The target was acyl carrier protein from Flavobacteriales.

Target sequence: MKEKIIQIMAEVFEMPINDFPVEISQDSIENWDSLRHLNLIVELEETFNKSFNPEDIAEMTSLEKIMDFLSN

Starting nanobody, numbered sequentially along its chain: QVQLVESGGGLVQAGDSLRLSCAASGLTGDIRVMGWFRQAPGREREFVASISWRGRTYYGTDSVKGRFAISRDNAKNTMYLQMNSLKPEDTAVYYCAAIVRTLSGALRYYWGQGTQVTVSS

Backbone model:
């Protein structure tokens, strides 16, 4: 799960996986803007067959938080 | 090459409705997502609504979700935002955005120029 999420992030943020910081968050990823955030959510919903509500989407701003929301 | 053209903005009274349109042209791939963002003076750009290629819709806040409806016409590559029960707080420049997967598989991100919506009390 974690590895698949990072692969999606690499495509969405247009970054090599090796360029990611140790802690991956909206604060640490320079080009994590609103449009890329939207794309990330759409790709996560498609990949994991999930449906997120708006409150959860707004909070999905780090790899750790995203994993928590996907873990049931 | 890819161009997003917004239309339908204008000056209206509180309680009125407006329908924004965003037409996409120059496509060399498939649209994954189209969406609307807005920015009022002195505020950060805010997500309003979006629609995915499968037709799944997303809304930013509860106040928008109950009043605004996003839709698309795939034949025209055009997205619409129906805005009902408009309030002065909805005054902003509304931006169309699109996420396109090119024929090579890369994702590309596009913004329109924006259309002004002004709601007077």
């Amino acid at each position: 799960m974690k590895e698949k999420i990072i692969q999606i992030m690499a495509e969405v943020f247009e970054m090599p996986i090796n360029d990611f910081p140790v802690e991956i968050s909206q604060d640490s990823i320079e080009n994590w803007d609103s449009l890329r955030h939207l794309n990330l959510i759409v790709e996560l919903e498609e990949t994991f067959n999930k449906s997120f509500n708006p409150e959860d989407i707004a909070e999905m701003t780090s790899l750790e938080k995203i994993m928590d929301f996907l873990s049931n | 090459q890819v161009q997003l053209v917004e239309s339908g903005g204008g000056l209206v009274q509180a309680g009125d409705s407006l329908r924004l349109s965003c037409a996409a042209s120059g496509l060399t791939g498939d649209i994954r997502v189209m969406g609307w963002f807005r920015q009022a003076p002195g505020r950060e750009r805010e997500f309003v609504a979006s629609i995915s290629w499968r037709g799944r819709t997303y809304y930013g806040t509860d106040s928008v979700k109950g009043r605004f409806a996003i839709s698309r016409d795939n034949a025209k590559n055009t997205m619409y935002l129906q805005m009902n029960s408009l309030k002065p707080e909805d005054t902003a420049v509304y931006y169309c955005a699109a996420i396109v997967r090119t024929l090579s598989g890369a994702l590309r991100y596009y913004w329109g120029q924006g259309t002004q919506v002004t709601v007077s009390s």

All structures and effects on binding described here were predicted by computation, and none was measured in a laboratory.

The first step put glutamate in place of the binder's Arg56 and glutamine in place of Arg101, and predicted affinity decreased. Arg56, in CDR2, had formed a salt bridge with the target's Glu45, hydrogen-bonded to its Lys50 backbone and rested against its Ser51. Arg101, in CDR3, had paired with the target's Glu11. The variant could not be placed reliably, but removing positive charge and adding an acid near Glu45 probably suited this acidic surface poorly.

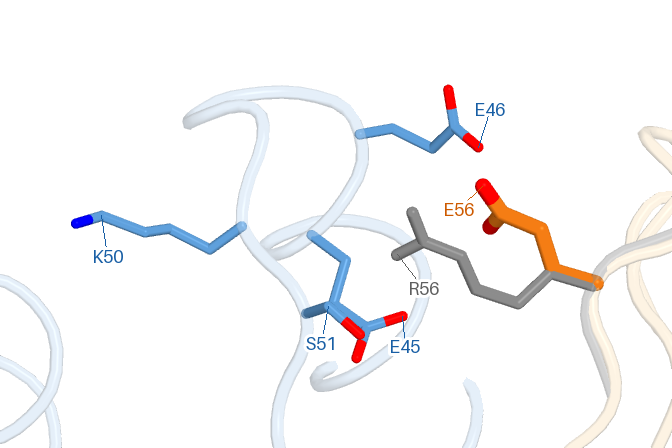
Glutamate in place of Arg56, overlaid on the earlier pose near the target's Glu45, Glu46, Lys50 and Ser51, with the old side chain gray, the new one orange and target residues blue. In every panel, a dashed line is a polar contact in that particular model; the text counts only contacts that most of the models share.

Glutamate in place of Arg32, together with histidine in place of Arg54, was expected to hurt. These binder arginines, in CDR1 and CDR2, had made salt bridges with the target's Glu43 and Glu46, respectively. No dependable binding geometry emerged. Glutamate would repel the former partner, and histidine is shorter than arginine and usually uncharged, so either could have contributed.

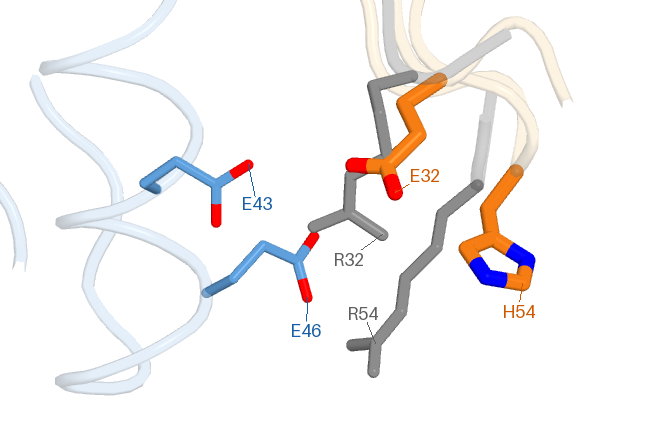
Glutamate and histidine in place of Arg32 and Arg54, overlaid on the earlier pose near the target's Glu43 and Glu46.

With phenylalanine in place of Arg101 and tyrosine in place of Leu107, the predicted effect was negative. Both CDR3 residues had met the target's Glu11, the arginine through charge and the leucine through packing. The new arrangement was too uncertain to read. Losing the salt bridge was a plausible cause, though the tyrosine's share remained unknown.

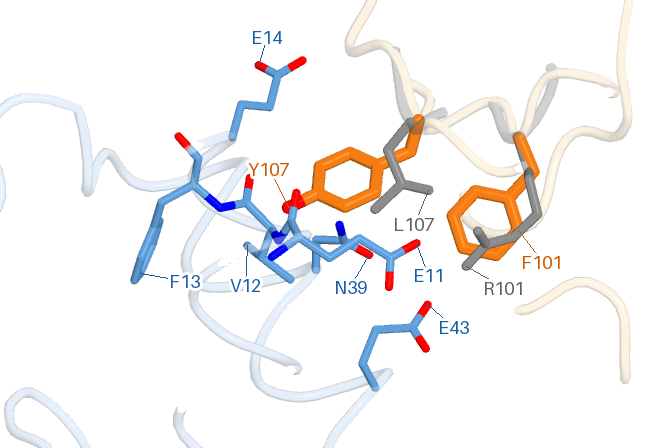
Tyrosine and phenylalanine in place of Leu107 and Arg101, overlaid on the earlier pose near the target's Glu11, Val12, Phe13, Glu14, Asn39 and Glu43.

Tryptophan in place of Ala98, in CDR3, left predicted affinity about the same. The alanine had only grazed the target's Leu35, and the much larger ring found no lasting contact. The starting sequence remained the working design.

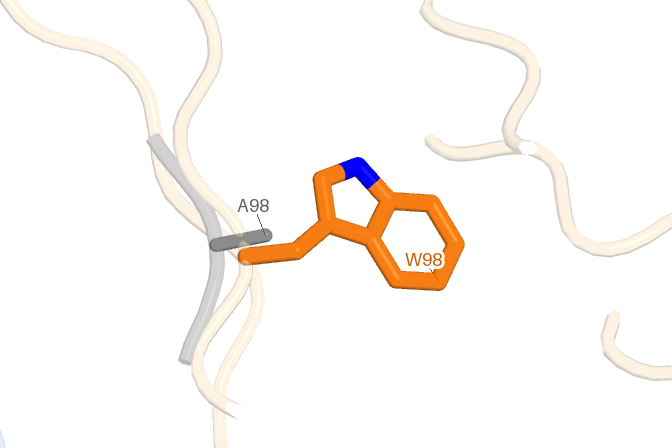
Tryptophan in place of Ala98, with no target residue near enough to draw.

Tryptophan in place of Tyr59, in CDR2, also had a neutral predicted effect and was not kept. Either ring merely brushed the target's Pro54, which suggested a position too peripheral for extra size to matter.

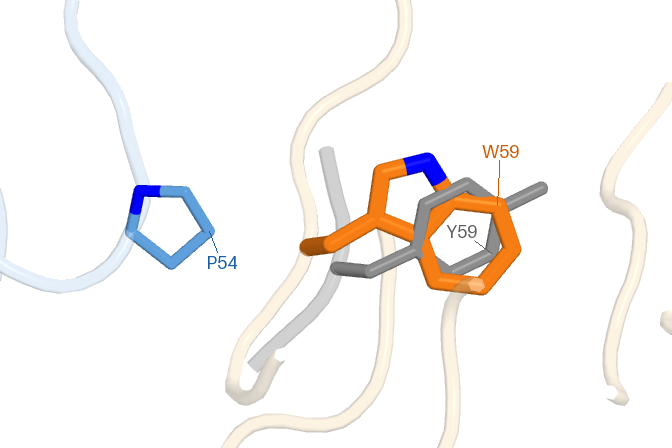
Tryptophan in place of Tyr59, beside the target's Pro54.

The next step put tyrosine in place of Trp53 and phenylalanine in place of Leu107, and predicted affinity increased greatly. In CDR2, Trp53 had lain against the target's Glu46, whereas the tyrosine made no consistent contact. Leu107 had packed only against the target's Glu11, but phenylalanine also reached Val12, Asn39 and Glu43. A broad, flat ring can cover both a nonpolar residue and the carbon stems of polar ones. That was the likelier source of the gain, although neither replacement was tested alone. Both entered the working design.

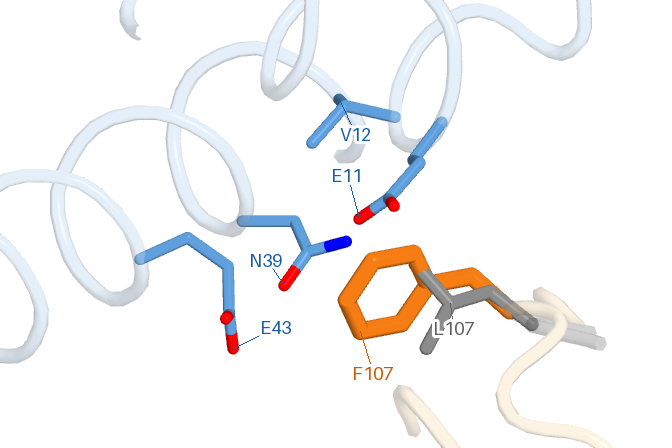
Phenylalanine in place of Leu107, among the target's Glu11, Val12, Asn39 and Glu43.

Threonine in place of Asp30, in CDR1, and alanine in place of Thr57, in CDR2, were together expected to make little difference. Neither position held a steady contact with the target before or after, and the pair was set aside.

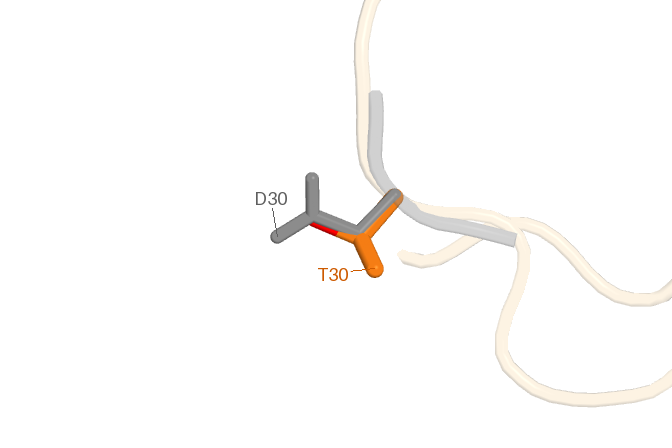
Threonine in place of Asp30, with no target residue near enough to draw.

One step combined phenylalanine in place of both Tyr58 and Tyr59, valine in place of Ile99 and isoleucine in place of Phe107. Its predicted effect was negative. Without its hydroxyl, binder residue 58 lost a hydrogen bond to the target's Glu45 and packed against Pro54 and Ile57, while residue 59 lost its faint touch on Pro54. In CDR3, the shorter Val99 kept the target's Leu35 and Asn39 but gave up Leu38, and Ile107 only skimmed the area around the old ring. Thinner packing may have explained the decline, but no single replacement could be blamed.

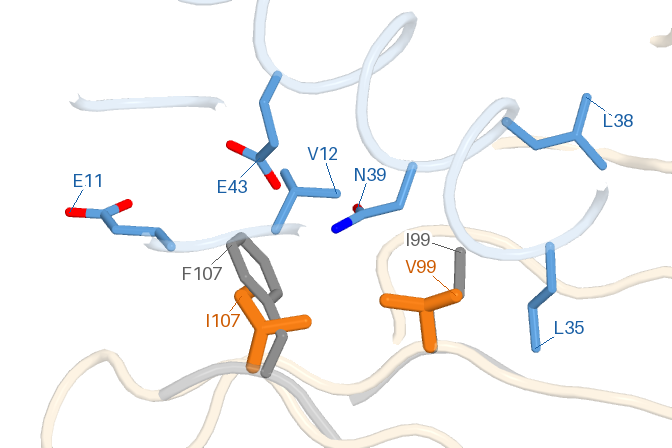
Isoleucine and valine in place of Phe107 and Ile99, near the target's Glu11, Val12, Leu35, Leu38, Asn39 and Glu43.

Glutamate in place of Tyr109, in CDR3, was expected to hurt. The tyrosine had packed against the target's Leu35, Arg36 and Asn39 and hydrogen-bonded to Asn39 and the Val12 backbone. Glutamate retained Leu35 and formed a salt bridge with Arg36, but the binder shifted, separating its Tyr58 from the target's Glu45 and its Arg101 from Glu11. The new charge pair apparently did not repay those losses.

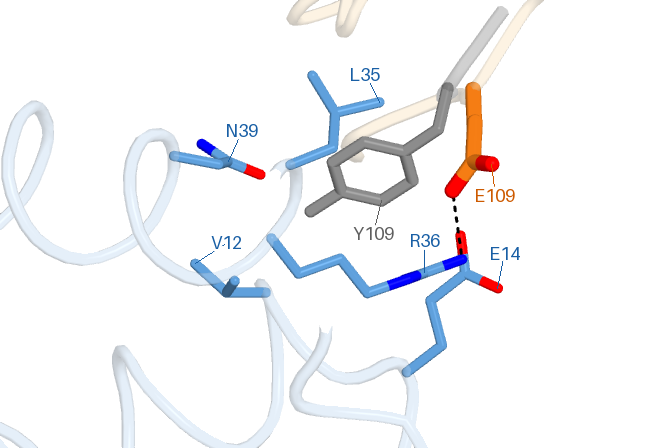
Glutamate in place of Tyr109, near the target's Val12, Glu14, Leu35, Arg36 and Asn39.

Glutamate in place of Tyr109 was then joined by threonine in place of Arg56, valine in place of Tyr58 and glutamate in place of Ala106. Predicted affinity increased. Glu109 again paired with the target's Arg36, and the binder again moved. Thr56 gave up the arginine's bonds to the target's Glu45 and Phe52 backbone, while Val58 left Glu45 and Ile57 for Leu38. Residue 106, in CDR3, still had no stable contact.

In this pose the binder's Val33 gained the target's Leu35 and Asn39 while losing Val42, and the binder's Arg32 and Arg101 each paired with the target's Glu43 and Glu46. The smaller CDR2 side chains may have let the nanobody settle into a position that suited Glu109, but the gain belonged to the combination. All four replacements were carried forward.

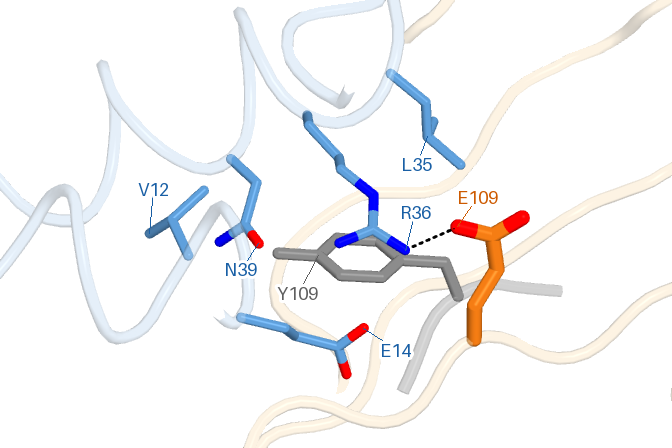
Glutamate in place of Tyr109 in the combined variant, near the target's Val12, Glu14, Leu35, Arg36 and Asn39.

Glycine in place of Ser104 was expected neither to help nor to hurt. This CDR3 position did not engage the target with either residue, and the working design kept serine.

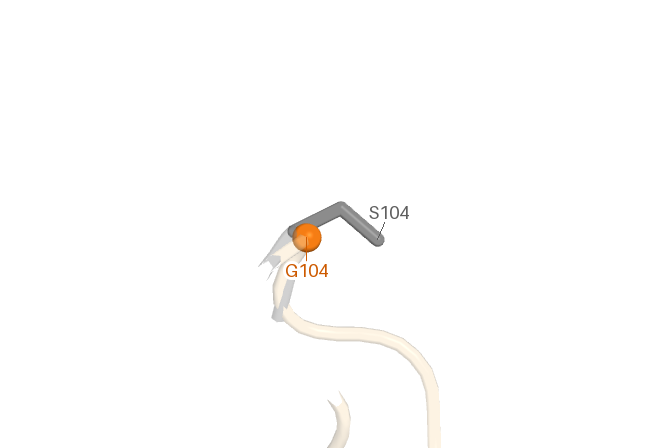
Glycine in place of Ser104, with no target residue near enough to draw.

Predicted affinity decreased sharply with threonine in place of Gly35 and alanine in place of Phe107. In CDR1, the threonine pressed against the target's Leu35, which glycine had scarcely reached. Alanine abandoned the ring's whole patch and met only the target's Glu14. As the pose shifted, the binder's Arg32 lost the target's Glu46, and its Val33 traded Leu35 and Leu38 for Val42. Removing the ring was a likely cause, possibly compounded by crowding at binder position 35.

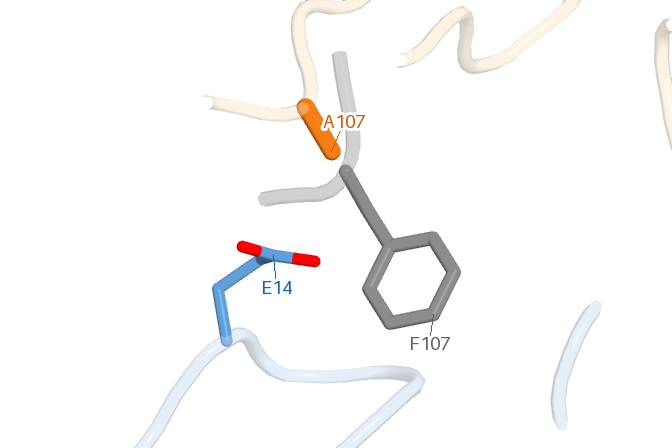
Alanine in place of Phe107 near the target's Glu14, with the earlier binder overlaid on the new pose.

Phenylalanine in place of Arg32, with methionine in place of Ile99, had a strongly negative predicted effect. Arg32 had bridged the target's Glu43 and Glu46, and Ile99 had fitted against its Leu35, Arg36 and Asn39. The variant had no trustworthy pose. An uncharged ring could not replace the salt bridges, and flexible methionine may have fitted less snugly than branched isoleucine.

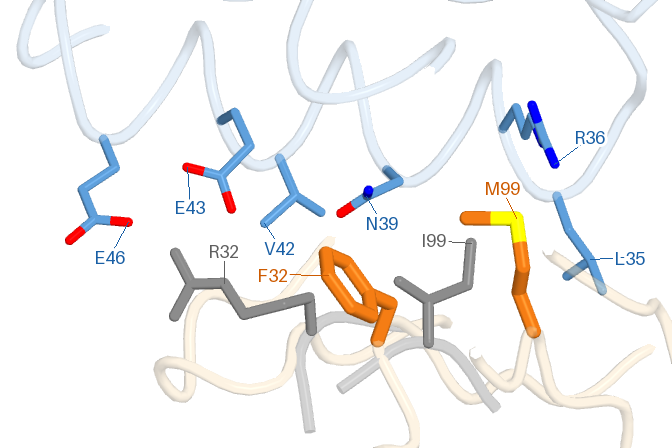
Methionine and phenylalanine in place of Ile99 and Arg32, near the target's Leu35, Arg36, Asn39, Val42, Glu43 and Glu46.

Valine in place of Gly35 and lysine in place of Arg101 were together expected to hurt. Lysine kept the salt bridge to the target's Glu43 but lost Glu46, perhaps because its compact charged tip spans less than arginine's. The valine packed against the target's Leu35 and Leu38, while the binder's Val33 lost both of them and Asn39. The added side chain seemed to displace existing packing.

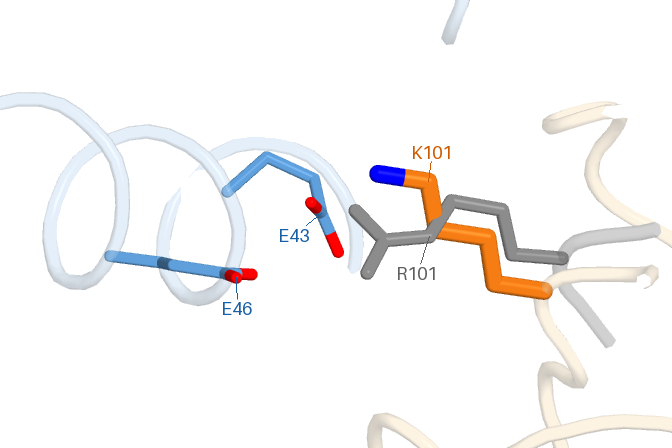
Lysine in place of Arg101, near the target's Glu43 and Glu46.

Alanine in place of Thr57, this time alone, had a positive predicted effect and joined the working design. Both residues only brushed the target's Pro54, so direct contact did not explain the gain. The binder's Arg54, however, acquired a hydrogen bond to the target's Lys50 backbone, suggesting a small adjustment of CDR2. The earlier neutral result had come in a different pose and alongside another replacement.

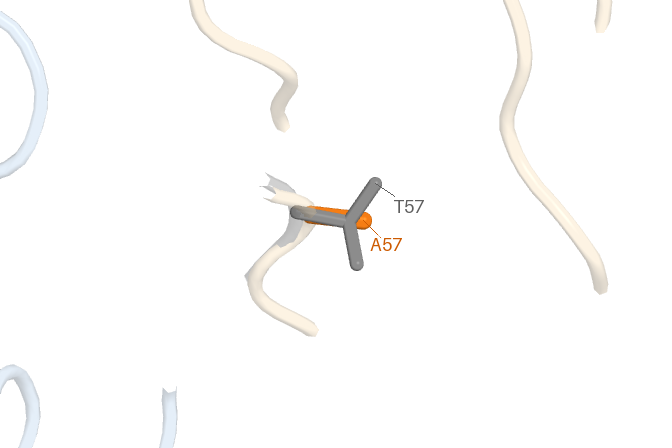
Alanine in place of Thr57, with no target residue near enough to draw.

With tryptophan in place of Gly35 and glycine in place of Glu109, predicted affinity decreased greatly. Gly35 had sat just within reach of the target's Leu35. Glu109 had packed against that leucine and paired with Arg36, despite lying near the target's like-charged Asp33. No reliable complex was obtained. The bulky ring probably lacked room, and glycine removed the salt bridge, but their effects could not be separated.

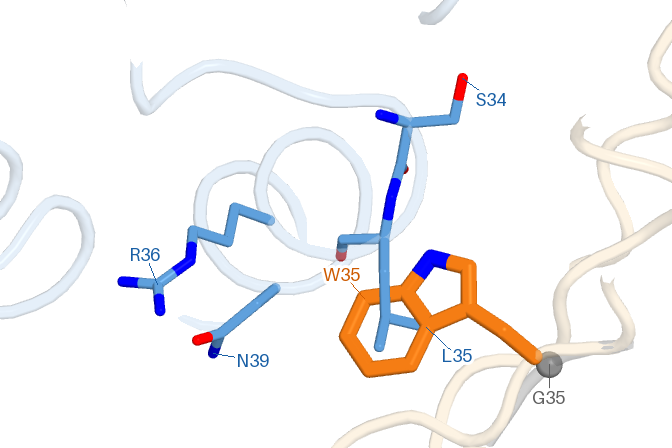
Tryptophan in place of Gly35, overlaid on the earlier pose near the target's Ser34, Leu35, Arg36 and Asn39.

The best design overall carried Tyr53, Thr56, Ala57, Val58, Glu106, Phe107 and Glu109. Its predicted affinity was far above that of the start, and its interface was modelled with confidence.

Final sequence: QVQLVESGGGLVQAGDSLRLSCAASGLTGDIRVMGWFRQAPGREREFVASISYRGTAVYGTDSVKGRFAISRDNAKNTMYLQMNSLKPEDTAVYYCAAIVRTLSGEFREYWGQGTQVTVSS

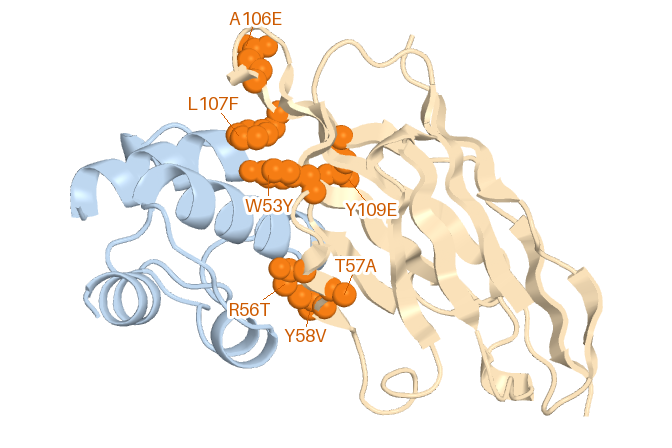
The whole final complex, with the target pale blue, the binder pale orange and side chains that differ from the start shown as orange spheres.

The predictions favored a binder that covered the target's helical Leu35, Leu38 and Val42 and met the neighboring glutamates with arginines. The binder's Val33, Phe37, Val58 and Ile99 supplied nonpolar packing on the leucines, while its Ser52 and Tyr53 lay against Val42, the tyrosine now hydrogen-bonding to Glu46. Phenylalanine was the preferred residue at binder position 107, spanning the target's Glu11, Val12, Asn39 and Glu43. Arginines at binder positions 32 and 101 paired with the target's Glu43 and Glu46, and the one at 54 with Glu45. Glutamate at 109, facing the target's Arg36, was favored only in the combination that included smaller residues at 56 and 58.

The predictions argued against replacing those three arginines, shrinking Phe107, altering Ile99 or giving the binder's Gly35 a side chain, though each warning rested on combined replacements. Larger rings at binder positions 98 and 59 brought no predicted benefit.